User: The target is mitochondrial L-threonine 3-dehydrogenase.

Target sequence: MQYYHHKFGVDFRSLRLPGVISGDTAPGGGTTDYAVSIFDHALQSGHFDCYLRSDTMLPMIYIKDCLRAIVEMLEAPEELLGLRTYNINAVSFNPEEIAKAIKKYVPEFTVDYQPDERQSIADSWPKRLDDSQAREDWNWNHKYDMDALVQVMLEVVGKRLGLSTSTSTSTTKASGVQ

Starting minibinder: MEITKVLVLVLDEESRRLAERIFSEDEAEIVSSGEELRRSVRALGGRVRVLHVPRGDEAAARRFLEELQ

Structure prediction before any mutation:
């Protein structure tokens, strides 16, 4: 890596990402995709059958932080990079923690835990990604903690599902939702 | 030295889909193997910035990057 950089005019940078959370498209069936699906189910049926154990810790990042991390690393001056491979993280949580955070906004939300074959994949992942070197070298810092993540996901997923974007009382709106 | 091109190396389908969501074809060239990467670097004049986005096993990603020597 560093050898290639010096000898061949290649500015090589590697960025390892945690699970990326985005509400813009329907969730997939991947191991970390439970952290997207949970919002769809909370807003639709009010119940989620989670396919990971409640204590399955995984590192996560909201898509806007992910995009910003990539841009900031690409734009960082070469002389600041003490490493050429960096980890990035924002918030690590388990399904029980995110479910509790969602219940602040959807009080009737319930979750059952029925691990399937994806549990062994989740168990092989690191529970944390240490991003301290990125924070020190090029001032990486996430902007979405768990509460901010929950709020933005409820808003974005609600819009994708055609639900009202207002969580507060909205009295007299003349226009329909159409 | 001015950067002529950004190459994004992806080693799995999830990472490829992420890169495709982030970068238009005008912003970066997405490559999926060390051979593709070497070919693209050789074809470009000037300095190249390469972003590698590994997912999963960090040790395997490091071994792959070392093989680019």

Expert: All structures and binding effects discussed here are predicted, not measured.

User: Is the variant with binder edits Pro54 to Ile and Leu65 to Tyr better, worse, or the same as the starting design?

Expert: Better, by prediction, so it becomes the baseline. On the binder's third strand, Ile54 keeps proline's contact with target Arg16 and adds backbone hydrogen bonds to target Leu15 and Leu17. In the third helix, Tyr65 loses leucine's contacts with target Met1 and Phe12. Supplying the backbone NH that proline lacks plausibly extends the strand pairing, though neither edit is tested alone.

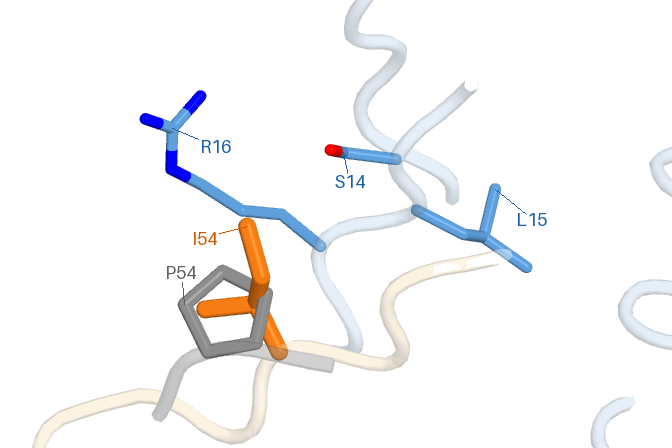
Binder Pro54 to Ile near target Leu15 and Arg16, with the old side chain gray, the new one orange and target residues blue. Here and below, any dashes link polar atoms that lie close in one sampled model; only those that persist from model to model count as bonds in the text.

User: Say whether Leu9 to Glu, Arg49 to Leu and Asp57 to Gly raise binding.

Expert: They don't; predicted binding falls sharply, and the binder cannot be placed reliably. In the baseline, binder Leu9 rests against target Phe12, binder Arg49 forms a salt bridge with target Asp11, and binder Asp57 has no lasting contact. Charging a hydrophobic contact or removing the bridge could each hurt.

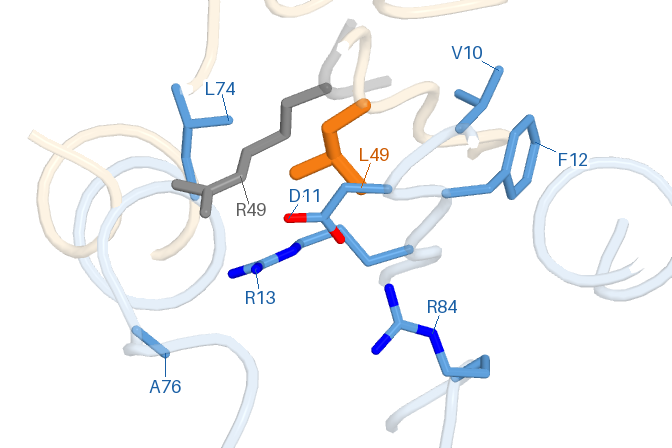
Binder Arg49 to Leu, overlaid on the baseline pose, near target Asp11, Arg13 and Leu74.

User: Is the Arg17 to Gln variant predicted to bind more strongly?

Expert: No, it appears comparable, and the baseline stays. Neither side chain at this position in the binder's first helix steadily engages the target.

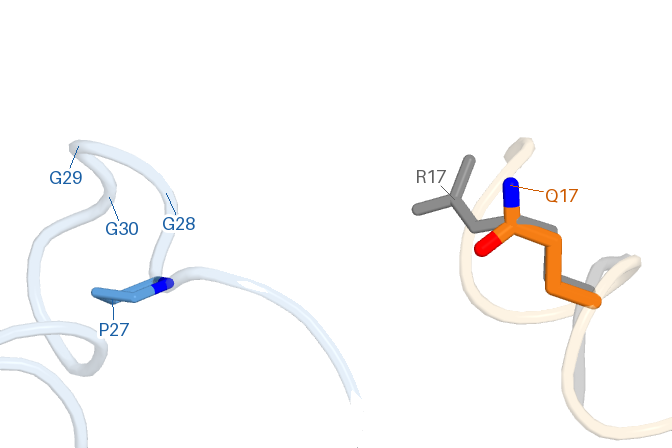
Binder Arg17 to Gln near target Pro27 through Gly30.

User: With Val53 to Glu, Arg55 to Asp and Tyr65 to Leu, does the binder hold on as well as before?

Expert: No, it is predicted to hold on far less well, with no dependable bound arrangement. Binder Val53 and Arg55 both touch target Leu17 in the baseline, where binder Tyr65 has no steady partner. Two carboxylates probably suit that hydrophobic spot poorly, but the edits aren't separated.

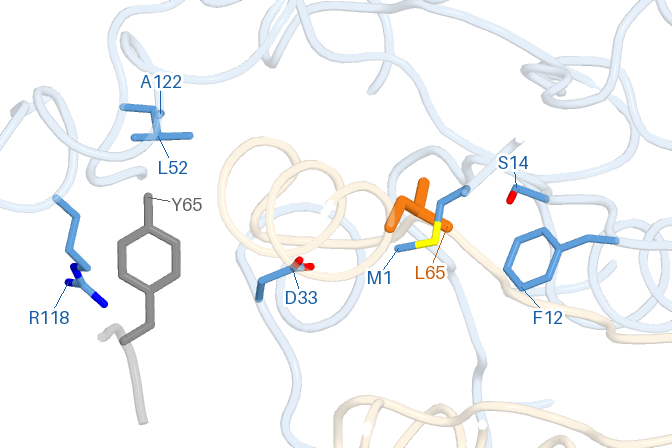
Binder Tyr65 to Leu, overlaid on the baseline pose, near target Met1, Phe12 and Ser14.

User: Is the variant with Glu14 to Thr, Ile54 to Leu and Glu58 to Gln better, worse, or the same?

Expert: Worse, in the prediction. Binder Leu54 keeps the backbone bonds, Gln58 gains contact with target Arg16, and binder position 14 stays unengaged. Elsewhere, binder Arg47 loses its hydrogen bond to target Gly9 and salt bridge to target Glu78, which may explain the decline.

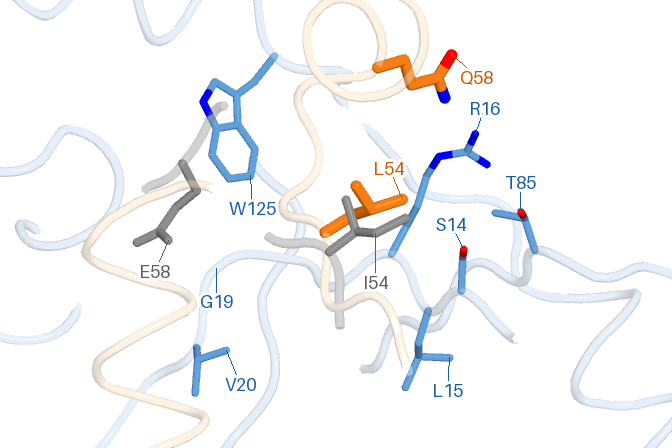
Binder Ile54 to Leu and Glu58 to Gln near target Leu15 and Arg16.

User: Say whether Tyr65 to Phe with Gln69 to Glu raises binding.

Expert: It doesn't; it lowers predicted binding. Both positions gain contacts, Phe65 with target Met1 and Phe12, and the binder's terminal Glu69 with target Tyr4. However, the binder shifts and gives up contacts at target Gly9, Ile63 and Ile70, perhaps outweighing those gains.

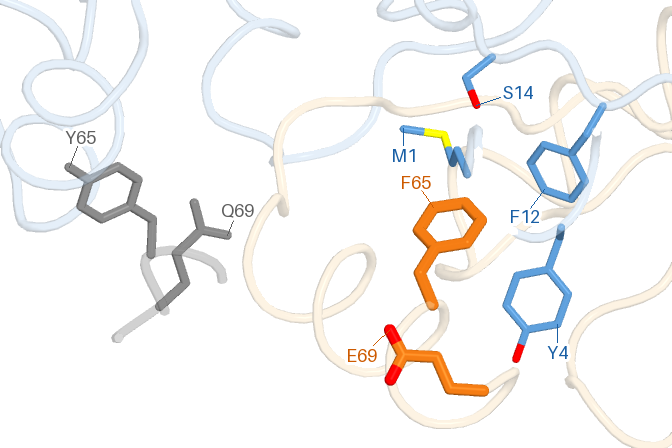
Binder Tyr65 to Phe and Gln69 to Glu near target Met1, Tyr4 and Phe12, with the old binder overlaid on the new pose.

User: Is the Arg38 to Lys variant predicted to bind more strongly?

Expert: No, it appears comparable. From the binder's second helix, either positive side chain only grazes target Tyr4.

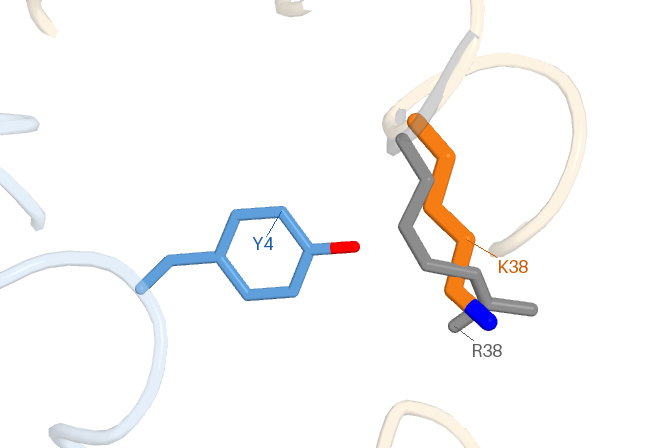
Binder Arg38 to Lys near target Tyr4.

User: Does the Leu18 to Phe variant hold on as well as before?

Expert: No, it is expected to hold on less well. This first-helix position expands its reach from target Cys66 to include Leu17, Val20 and Ile70. But binder Arg21 loses its salt bridge to target Asp24, and binder Ile22 leaves target Ile70. The bulky ring may displace its neighbors.

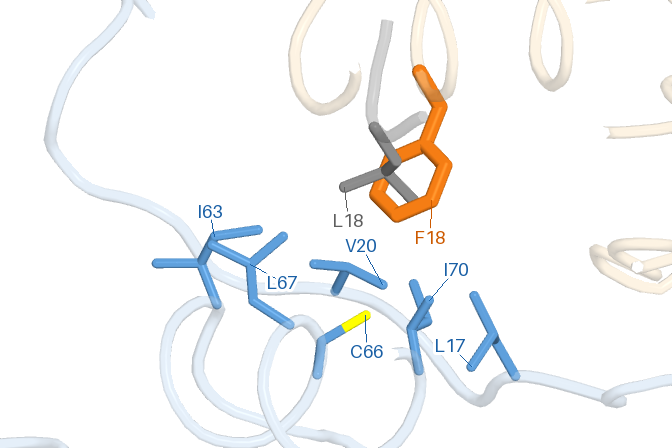
Binder Leu18 to Phe near target Leu17, Val20, Cys66 and Ile70.

User: Is Arg38 to Val better, worse, or the same as the baseline?

Expert: The same, as modelled. Valine, like arginine, only brushes target Tyr4, suggesting that charge and length matter little here.

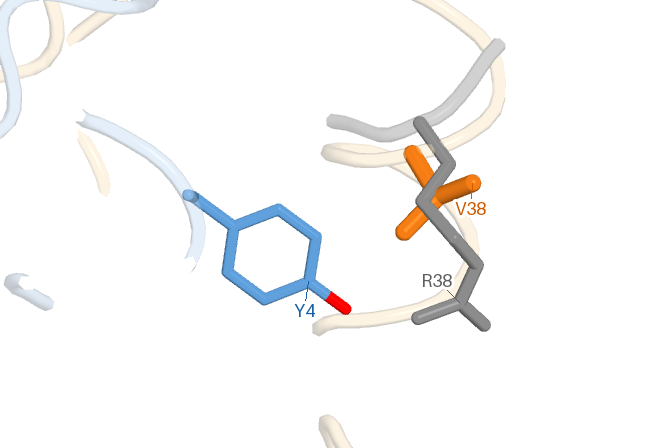
Binder Arg38 to Val near target Tyr4.

User: Say whether Phe23 to Asp raises binding.

Expert: It does, by prediction, and the edit joins the baseline. The binder loop's Phe23 lies against target Ile70 and Leu74, whereas aspartate only skims target Val71. Nearby packing rearranges: despite some losses, binder Arg21, Ile22 and Val53 gain target Leu67, Val71 and Ile70, respectively. Removing the ring may let them settle, though the contacts don't clearly explain the gain.

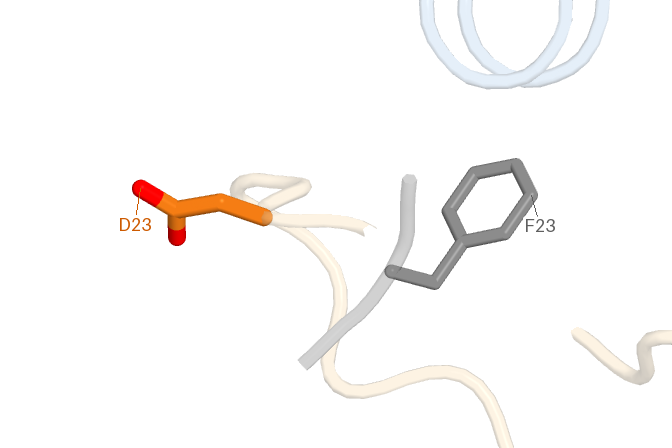
Binder Phe23 to Asp, with the old binder overlaid on the new pose and no target residue close enough to draw.

User: Is the His52 to Phe variant predicted to bind more strongly?

Expert: Yes, it appears to, and it becomes the baseline. Both third-strand residues contact target Phe12 and Ser14 and pair with the backbone of target Arg13 and Leu15. The less polar ring probably suits target Phe12 better. Binder Arg49 also regains packing against target Leu74.

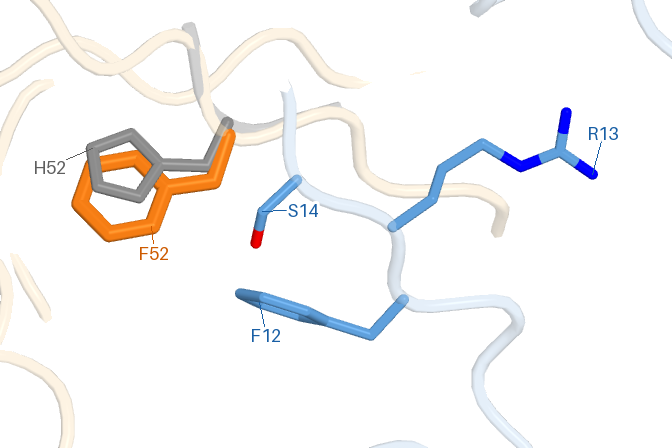
Binder His52 to Phe near target Phe12, Arg13 and Ser14.

User: Does the Val53 to Leu variant hold on as well as before?

Expert: Yes, about as well in the prediction, though the baseline keeps valine. Leucine retains target Ile70 but loses target Leu17, so this hydrophobic spot seems to tolerate the larger side chain without rewarding it.

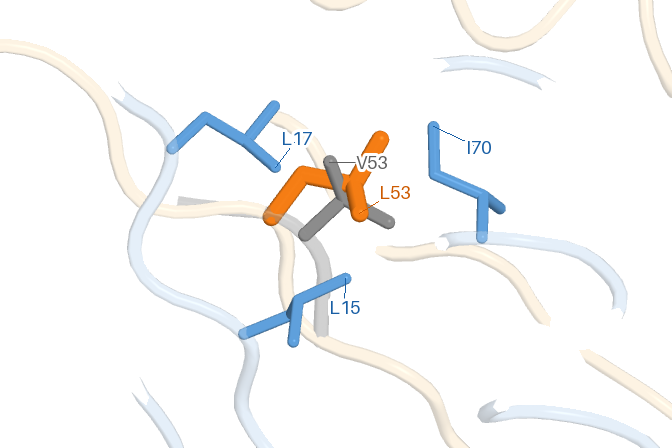
Binder Val53 to Leu near target Leu15, Leu17 and Ile70.

User: Is the variant with Glu14 to Lys, Glu25 to Arg and Gly34 to Ala better, worse, or the same?

Expert: Better, as computed, and all three edits carry forward. The binder loop's Glu25 puts a negative charge beside target Glu75. Arginine keeps the backbone hydrogen bond to that residue and replaces the repulsion with a salt bridge. That is a plausible cause, but binder Lys14 and Ala34, both in helices and without steady target contacts, may contribute.

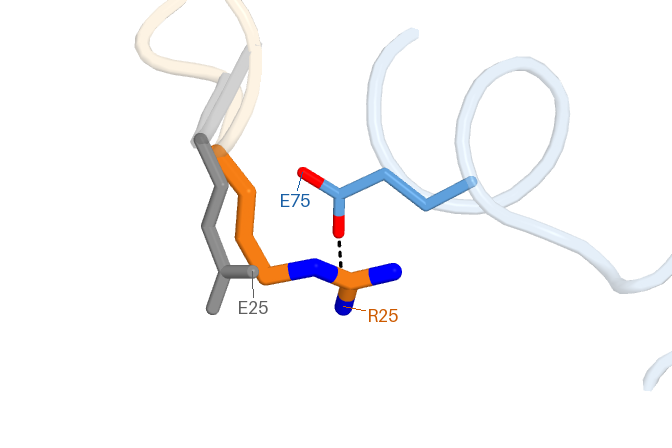
Binder Glu25 to Arg near target Glu75.

User: Say whether Val41 to Met raises binding.

Expert: It doesn't; predicted binding is flat. In the binder's second helix, valine hardly reaches target Val10, while methionine meets target Tyr4. Binder Leu9 loses target Phe12, possibly cancelling any benefit.

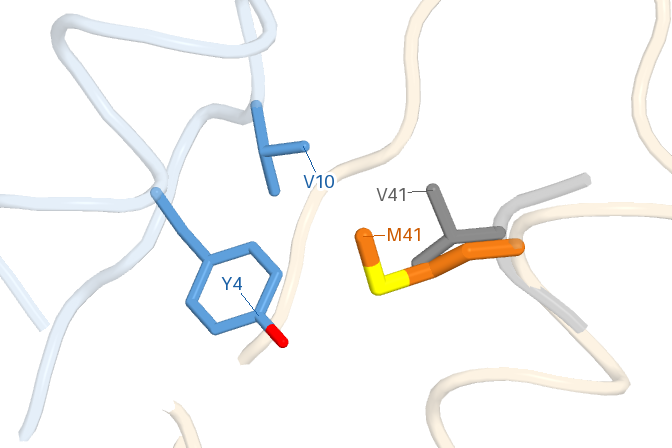
Binder Val41 to Met near target Tyr4 and Val10.

User: Is the Val50 to Tyr variant predicted to bind more strongly?

Expert: No, it appears to bind far more weakly. Binder Val50 nestles against target Val10 and Phe12, pairing with the backbone of target Asp11 and Arg13. With tyrosine, the binder docks differently and this residue meets target Arg16 instead. The ring is probably too large for the original site.

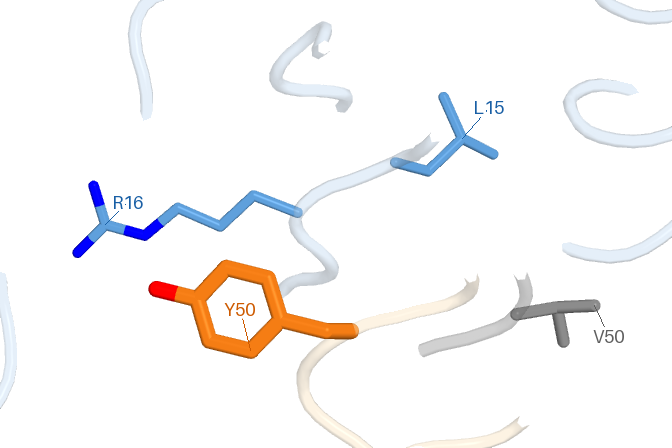
Binder Val50 to Tyr near target Leu15 and Arg16, with the old binder overlaid on the new pose.

User: With Arg38 to Val, Phe52 to Gly and Glu58 to Ser, does the binder hold on as well as before?

Expert: No, its predicted hold is far weaker. Binder Gly52 keeps the backbone bonds but loses packing against target Phe12 and Ser14, and binder Ser58 drops the salt bridge to target Arg16. Arg38 to Val alone is neutral on an earlier baseline, so the other two edits are likelier causes.

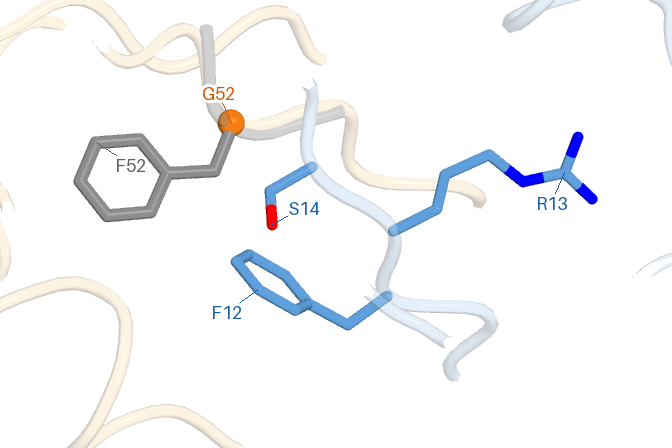
Binder Phe52 to Gly near target Phe12, Arg13 and Ser14.

User: Which design is best overall, and what does this target want?

Expert: The best carries Glu14 to Lys, Phe23 to Asp, Glu25 to Arg, Gly34 to Ala, His52 to Phe, Pro54 to Ile and Leu65 to Tyr. It is predicted to bind far better than the start, with a confidently modelled interface.

Final sequence: MEITKVLVLVLDEKSRRLAERIDSRDEAEIVSSAEELRRSVRALGGRVRVLFVIRGDEAAARRFYEELQ

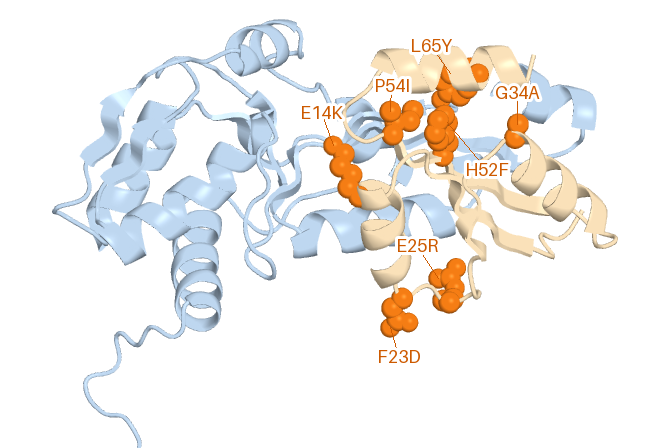
The final complex, with the target pale blue, the binder pale orange and changed side chains as orange spheres.

The predictions favor a binder strand, positions 48 to 54, paired with the target's backbone from Asp11 to Leu17. Along the binder strand, they favor compact valine at 50, phenylalanine at 52, aliphatic side chains at 51 and 53, and isoleucine at 54. Binder Leu18 and Ile22 add hydrophobic cover around target Ile70. Complementary charges surround this core: binder Arg21, Arg25, Arg47, Arg49 and Glu58 meet target Asp24, Glu75, Glu78, Asp11 and Arg16, respectively.

The predictions disfavor the aromatic rings tried at binder positions 18, 23 and 50. Less certainly, since those edits come in groups, they also disfavor acids at binder positions 9, 53 and 55, glycine at 52, and removing salt bridges.